User: The target is an HPt domain-containing protein from Rhodocyclales.

Target sequence: MLDRPELWWQAVGFFVHHFSDWKDNWRNAIGDDHAERRQVHSIRSAAANVGAKMLAGQAERMEQVLLRRLDGSDDEIPAVWREELAAAFDVAWGCAARAWQDAGSDLPELS

Starting minibinder: MTLKERLIAITEKGDREGKTAKEIQKMLEAEFYKSTGSEKKVKIFRQLFFFFMENNPEEDASFIIDFIDLADYVFNQ

Here is the predicted structure of the unmutated complex.
């Protein structure tokens, strides 16, 4: 049986372990709205689970524009939105990785 | 097929058939129990699903796929 802090801690571990390469994967998807939307959707979900509200919000606004584009709109994504998303990821992932490491769990040191 | 792959397949089929997230969740629990034989693990799986859904208010089956990724991590650490 897991209590709420243990559930949250598992979400942190998942975020640290499975999303370490997310920026590279996301950047490789830029230019393909379907692929980019999938990357942005995944990070929105992971951020929400760990309480990273800024990252989740930046991902959400990106996802909404991408969904409109996939539905036929000619909306453009401002370059600054991608810059802000990348910065929000660095802050959130960096904080999560430090918290995981400080708790004595094994973390990738050289990733 | 791995358990993760079976759970994903169940979710995708349920979505195609117009099943609700609650219906899909019950199908996932049944398959998870069939694979693990553990009431204790099923209880944790259910708790994790509700935690995930509270943080990701459901709009479609895509959030369930992300839940399956989290669950796979939790049960295969």

Model: All structures and outcomes here come from computation, with no experimental measurement.

User: What does K40R/S62D do in the binder?

Model: K40 grazes the target's M1, and S62 has no steady partner. Predicted binding is improved, and both changes are kept. R40 brushes target E109 and L110, while D62 forms a salt bridge with R37 and rests against H41. Binder E58 also gains a salt bridge to target R44, and binder V74 meets L110. Charge pairing probably helps, though neither change is tested alone.

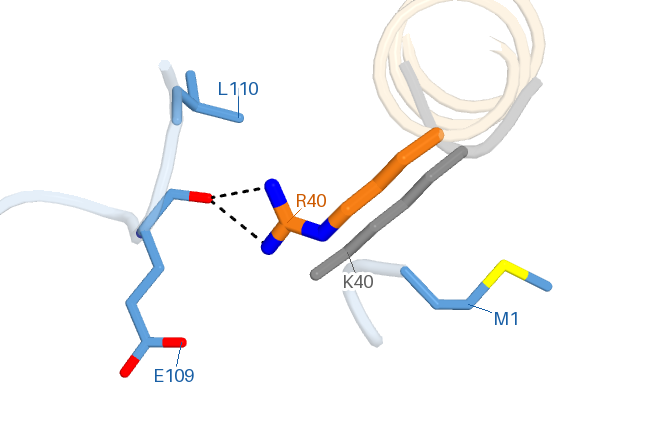
K40R near target M1, E109 and L110, with the old side chain gray, the new one orange and target residues blue. Each close-up shows one of several predicted models, with close polar atoms joined by dashes; the text counts only contacts that most of the models share.

User: What about F52Y/Y73S?

Model: F52 lies against target N49, while Y73 covers target G13, F14 and H17 and hydrogen-bonds to H17. Predicted affinity falls sharply, and the pair is dropped. The variant cannot be placed reliably, so its contacts and each change's share of the loss are unknown.

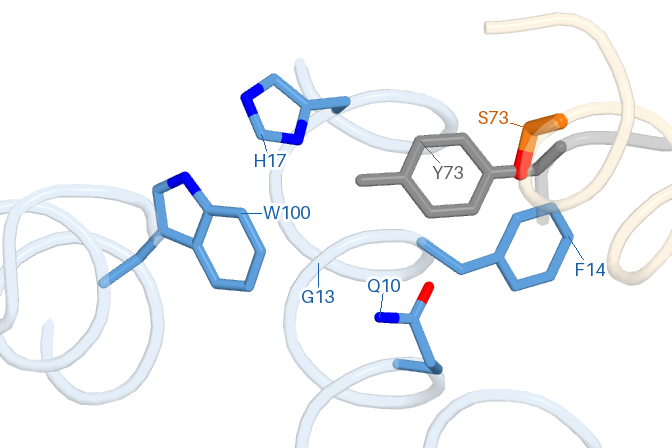
Y73S laid onto the earlier design's pose, near target G13, F14 and H17.

User: And F63T, in helix 4?

Model: F63 only skims target H41. The variant is predicted to bind better and becomes the best design so far. T63 skims H41 too, so the contacts do not explain the gain.

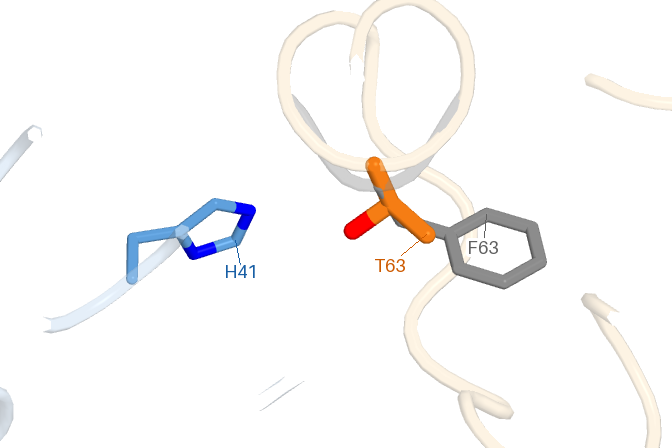
F63T beside target H41.

User: How does D66S fare?

Model: D66, in helix 4, hydrogen-bonds to target H41, S42 and S45. Predicted binding is greatly reduced, so aspartate stays. No reliable pose emerges, but the shorter, uncharged serine plausibly cannot sustain that polar network.

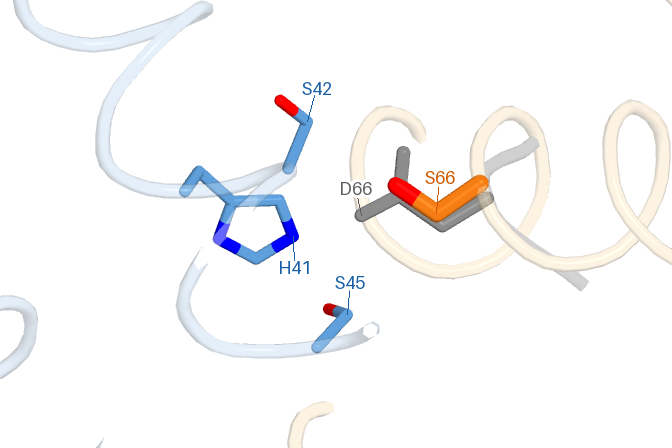
D66S with target H41, S42 and S45.

User: What happens with F52H?

Model: F52, in helix 3, rests on target N49. Predicted affinity rises sharply, and the change is carried forward. H52 hydrogen-bonds to N49. Histidine likely suits this spot because it keeps a flat ring while offering nitrogens that can pair with an amide.

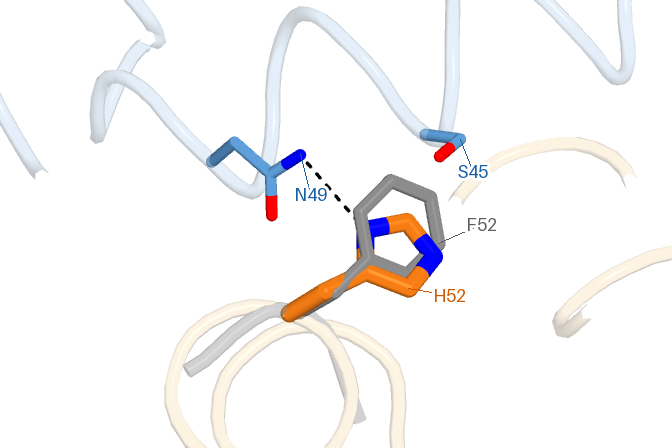
F52H near target S45 and N49.

User: Does T63S make a difference?

Model: T63 lightly touches target H41. Predicted binding is essentially unchanged, and threonine stays. Serine makes the same faint contact, suggesting that threonine's methyl group matters little.

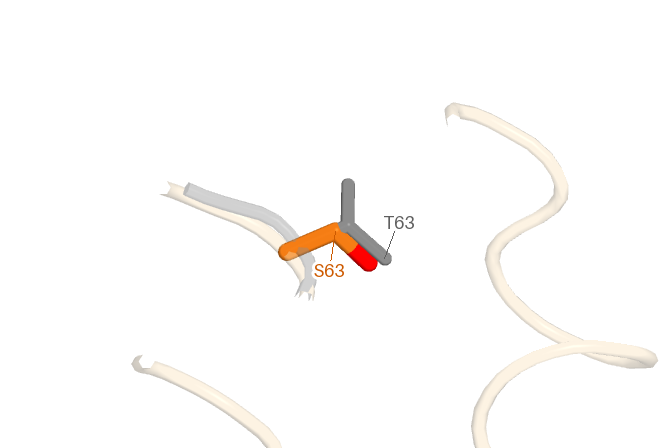
T63S, with no target residue close enough to draw.

User: What does N55H do?

Model: N55, in helix 3, sits against target A48 and N49. The variant is predicted to bind about as well as the best design so far and is not adopted. H55 meets the same residues, apparently adding nothing to what asparagine offers.

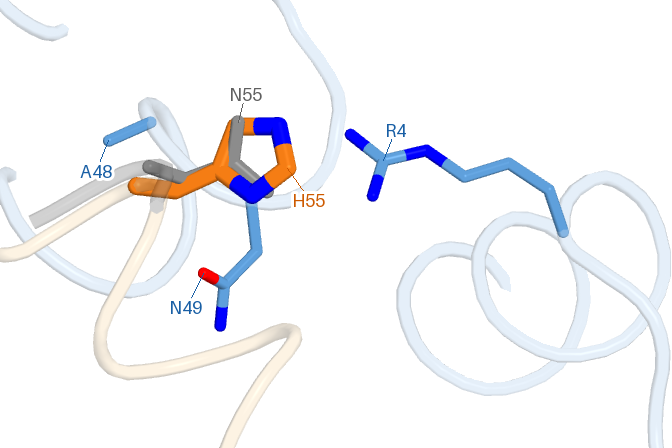
N55H with target R4, A48 and N49.

User: Suppose the next step is Y73T?

Model: Y73, in helix 4, lies across target G13, F14 and H17, hydrogen-bonding to H17 and the G13 backbone. This variant is predicted to bind far worse, so tyrosine stays. T73 retains only F14. Binder F51 gains target R4, but binder I44 loses target L110, and binder Q77 loses its bond to target Q10. Threonine is probably too short to span the patch that the ring and its hydroxyl cover.

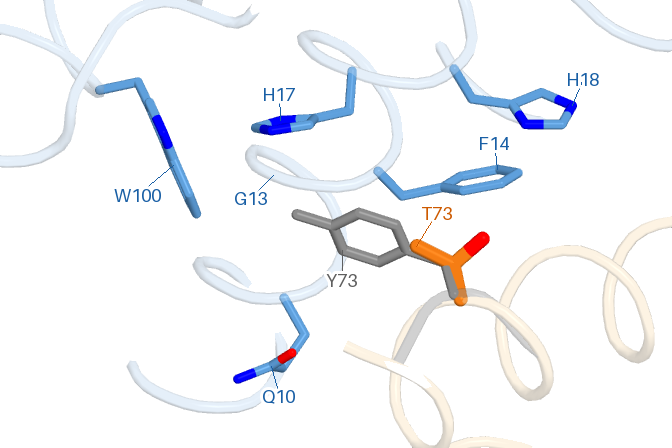
Y73T among target G13, F14, H17 and H18.

User: And Q47E/Y73S?

Model: Q47, in helix 3, hydrogen-bonds to target R4, and Y73 spans target G13, F14 and H17. Predicted affinity falls steeply, and neither change is kept. E47 forms a salt bridge with R4 and binder F51 picks up target L2, but S73 touches only F14. Given the Y73T result, losing tyrosine is the likelier cause, although Q47E is not isolated.

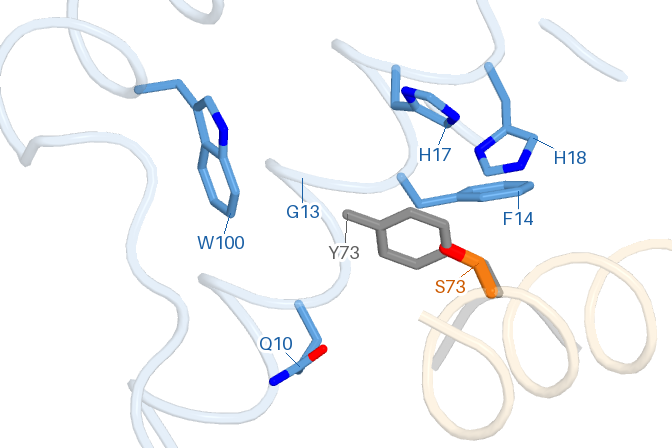
Y73S among target G13, F14, H17 and H18.

User: What comes of L48Q?

Model: L48, in helix 3, just brushes target L7. Predicted binding is reduced, so leucine remains. Q48 packs against L7 and hydrogen-bonds to target Q10, while binder Q77 loses its own bond to Q10 and binder I44 leaves target L110. The new side chain may disturb the fit of its neighbors.

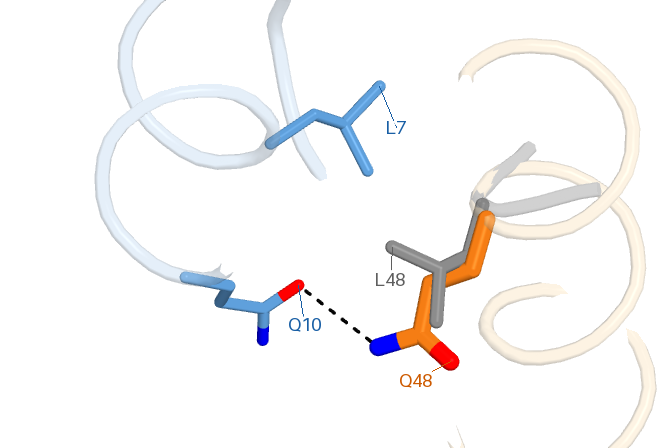
L48Q beside target L7 and Q10.

User: How about I44L?

Model: I44, in helix 3, leans on L110 and S111 at the target's tail. Predicted affinity holds about level, and isoleucine is retained. L44 merely grazes target L7, which suggests the tail contacts are dispensable.

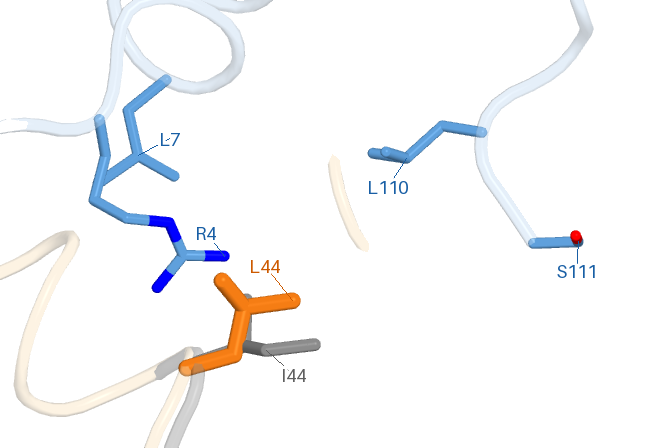
I44L near target L7, L110 and S111.

User: What is the effect of L70Q/Q77I?

Model: L70, in helix 4, packs against target F14, and the terminal Q77 hydrogen-bonds to target Q10. Predicted binding is strongly reduced, and the pair is discarded. Q70 still meets F14 and bonds to target N49, and binder N56 gains a bond to target S45, but I77 has no steady partner. A polar amide beside F14, the lost Q10 bond, or both could be responsible.

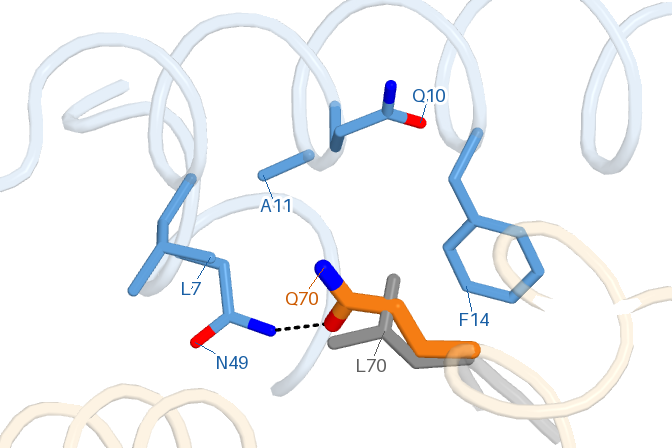
L70Q with target Q10, F14 and N49.

User: And L70Y?

Model: L70's partner is target F14. The variant is predicted to bind worse, so leucine stays. Y70 reaches target Q10, A11 and F14 and hydrogen-bonds to the L7 backbone. These added contacts do not explain the loss; perhaps fitting a hydroxyl into this largely nonpolar site costs more than the bond returns.

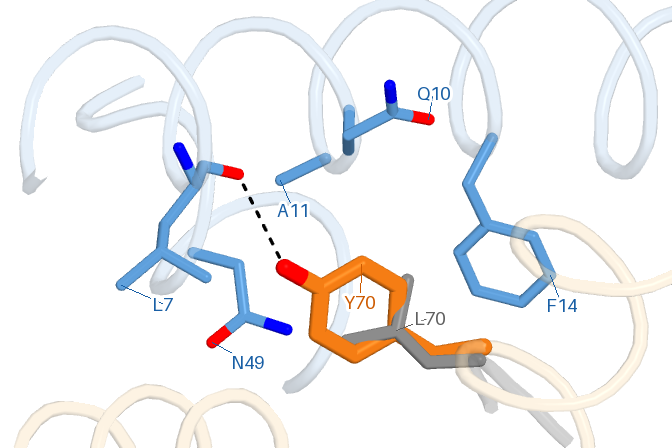
L70Y with target L7, Q10, A11 and F14.

User: What does N56Q/L70F give?

Model: N56, in a binder loop, touches target S45 and hydrogen-bonds to N49, while L70 rests on target F14. Predicted binding is about unchanged, and the best design so far stands. Q56 keeps those contacts and adds a bond to the S45 backbone, and F70 covers target Q10, A11 and F14. Binder I44 and N55 lose target L110 and A48, respectively. Both changes preserve the side chain's character and may be tolerated, or their effects may cancel.

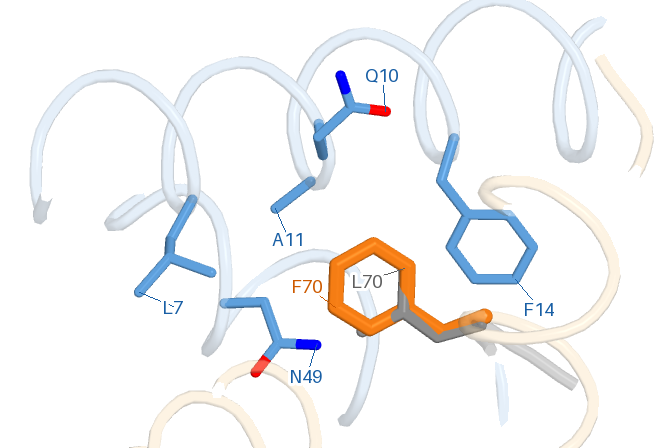
L70F near target Q10, A11 and F14.

User: How does Q47Y/E58D turn out?

Model: Q47 hydrogen-bonds to target R4, and the loop residue E58 forms a salt bridge with target R44. Predicted affinity falls a long way, so both are set aside. D58 keeps the bridge, Y47 trades R4 for packing against target M1, and binder Y73 loses its bond to the target's G13 backbone. The lost hydrogen bonds may matter, but the two changes cannot be separated.

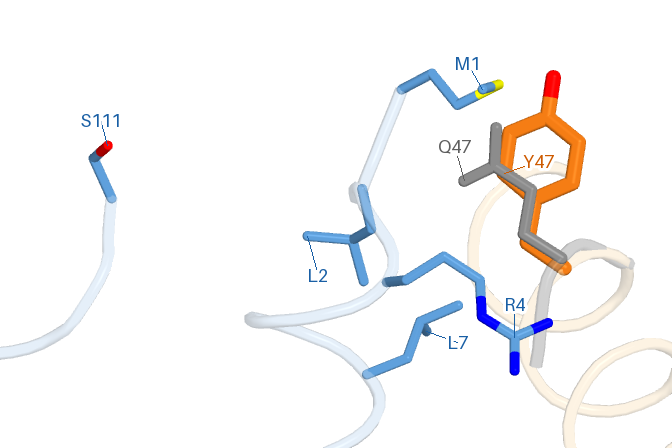
Q47Y near target M1, L2 and R4.

User: What about N56S?

Model: N56 sits on target S45 and bonds to N49. Predicted binding is reduced, and asparagine stays. S56 only grazes S45, and binder E58 loses its salt bridge to target R44. Serine seems too short to reach N49, as asparagine and glutamine do.

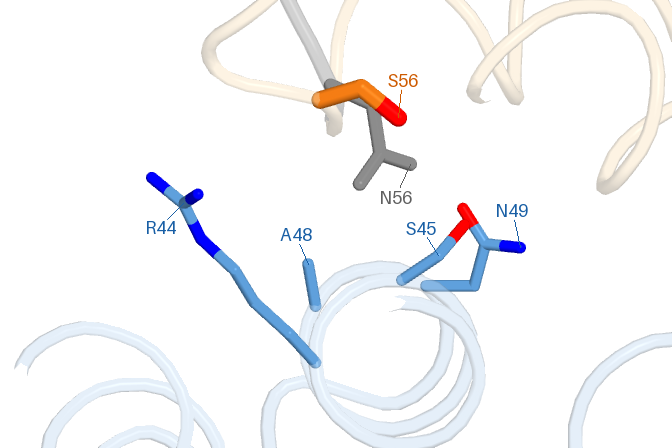
N56S with target R44, S45 and N49.

User: And L48M?

Model: L48 makes slight contact with target L7. The variant is predicted to bind much worse and is not kept. M48 brushes target L7 and Q10, and binder I44 loses target L110. Other steps lose that contact harmlessly, so the contacts leave this drop unexplained.

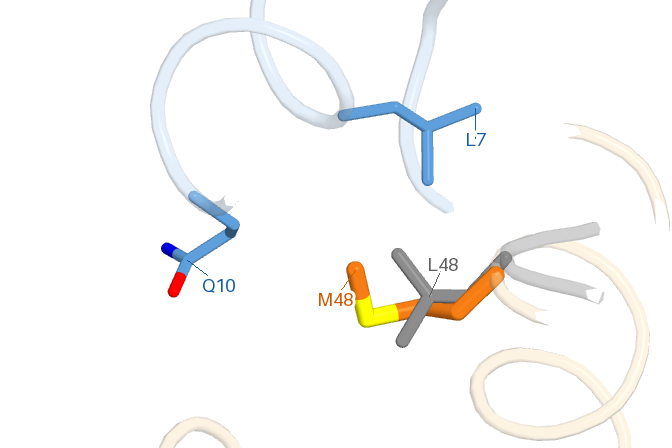
L48M beside target L7 and Q10.

User: Which design is best overall?

Model: The one carrying K40R/F52H/S62D/F63T, which is predicted to bind far better than the start and has a confidently modelled interface.

Its sequence: MTLKERLIAITEKGDREGKTAKEIQKMLEAEFYKSTGSERKVKIFRQLFFFHMENNPEEDADTIIDFIDLADYVFNQ

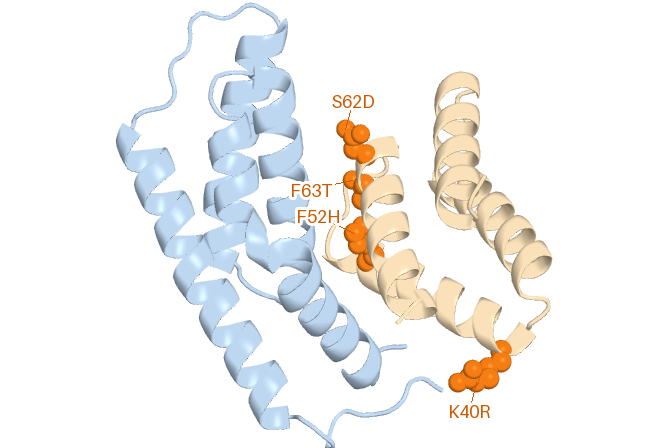
The final complex, with the target pale blue, the binder pale orange and side chains that differ from the start as orange spheres.

User: What does this target want from a binder?

Model: The predictions favor hydrogen-bonding partners along the target's polar stretch from H41 to N49: histidine at binder position 52 and an amide at 56 for N49, and aspartate at 66 for H41 and S45. Acidic residues at 58 and 62 complement target R44 and R37, although the gain with D62 comes jointly with R40. At 63, a small threonine or serine is preferred to phenylalanine.

Against the target's L7 to H17 stretch, they favor tyrosine at binder position 73, a nonpolar side chain at 70 and leucine at 48. Binder F51 packs broadly here but is never varied, and glutamines at 47 and 77 bond to target R4 and Q10, though neither is changed alone. Positions 44 and 55 allow some latitude.

The predictions argue against shortening 56, 66 or 73, putting tyrosine or possibly glutamine at 70, and replacing L48 with glutamine or methionine, even where the change adds a hydrogen bond.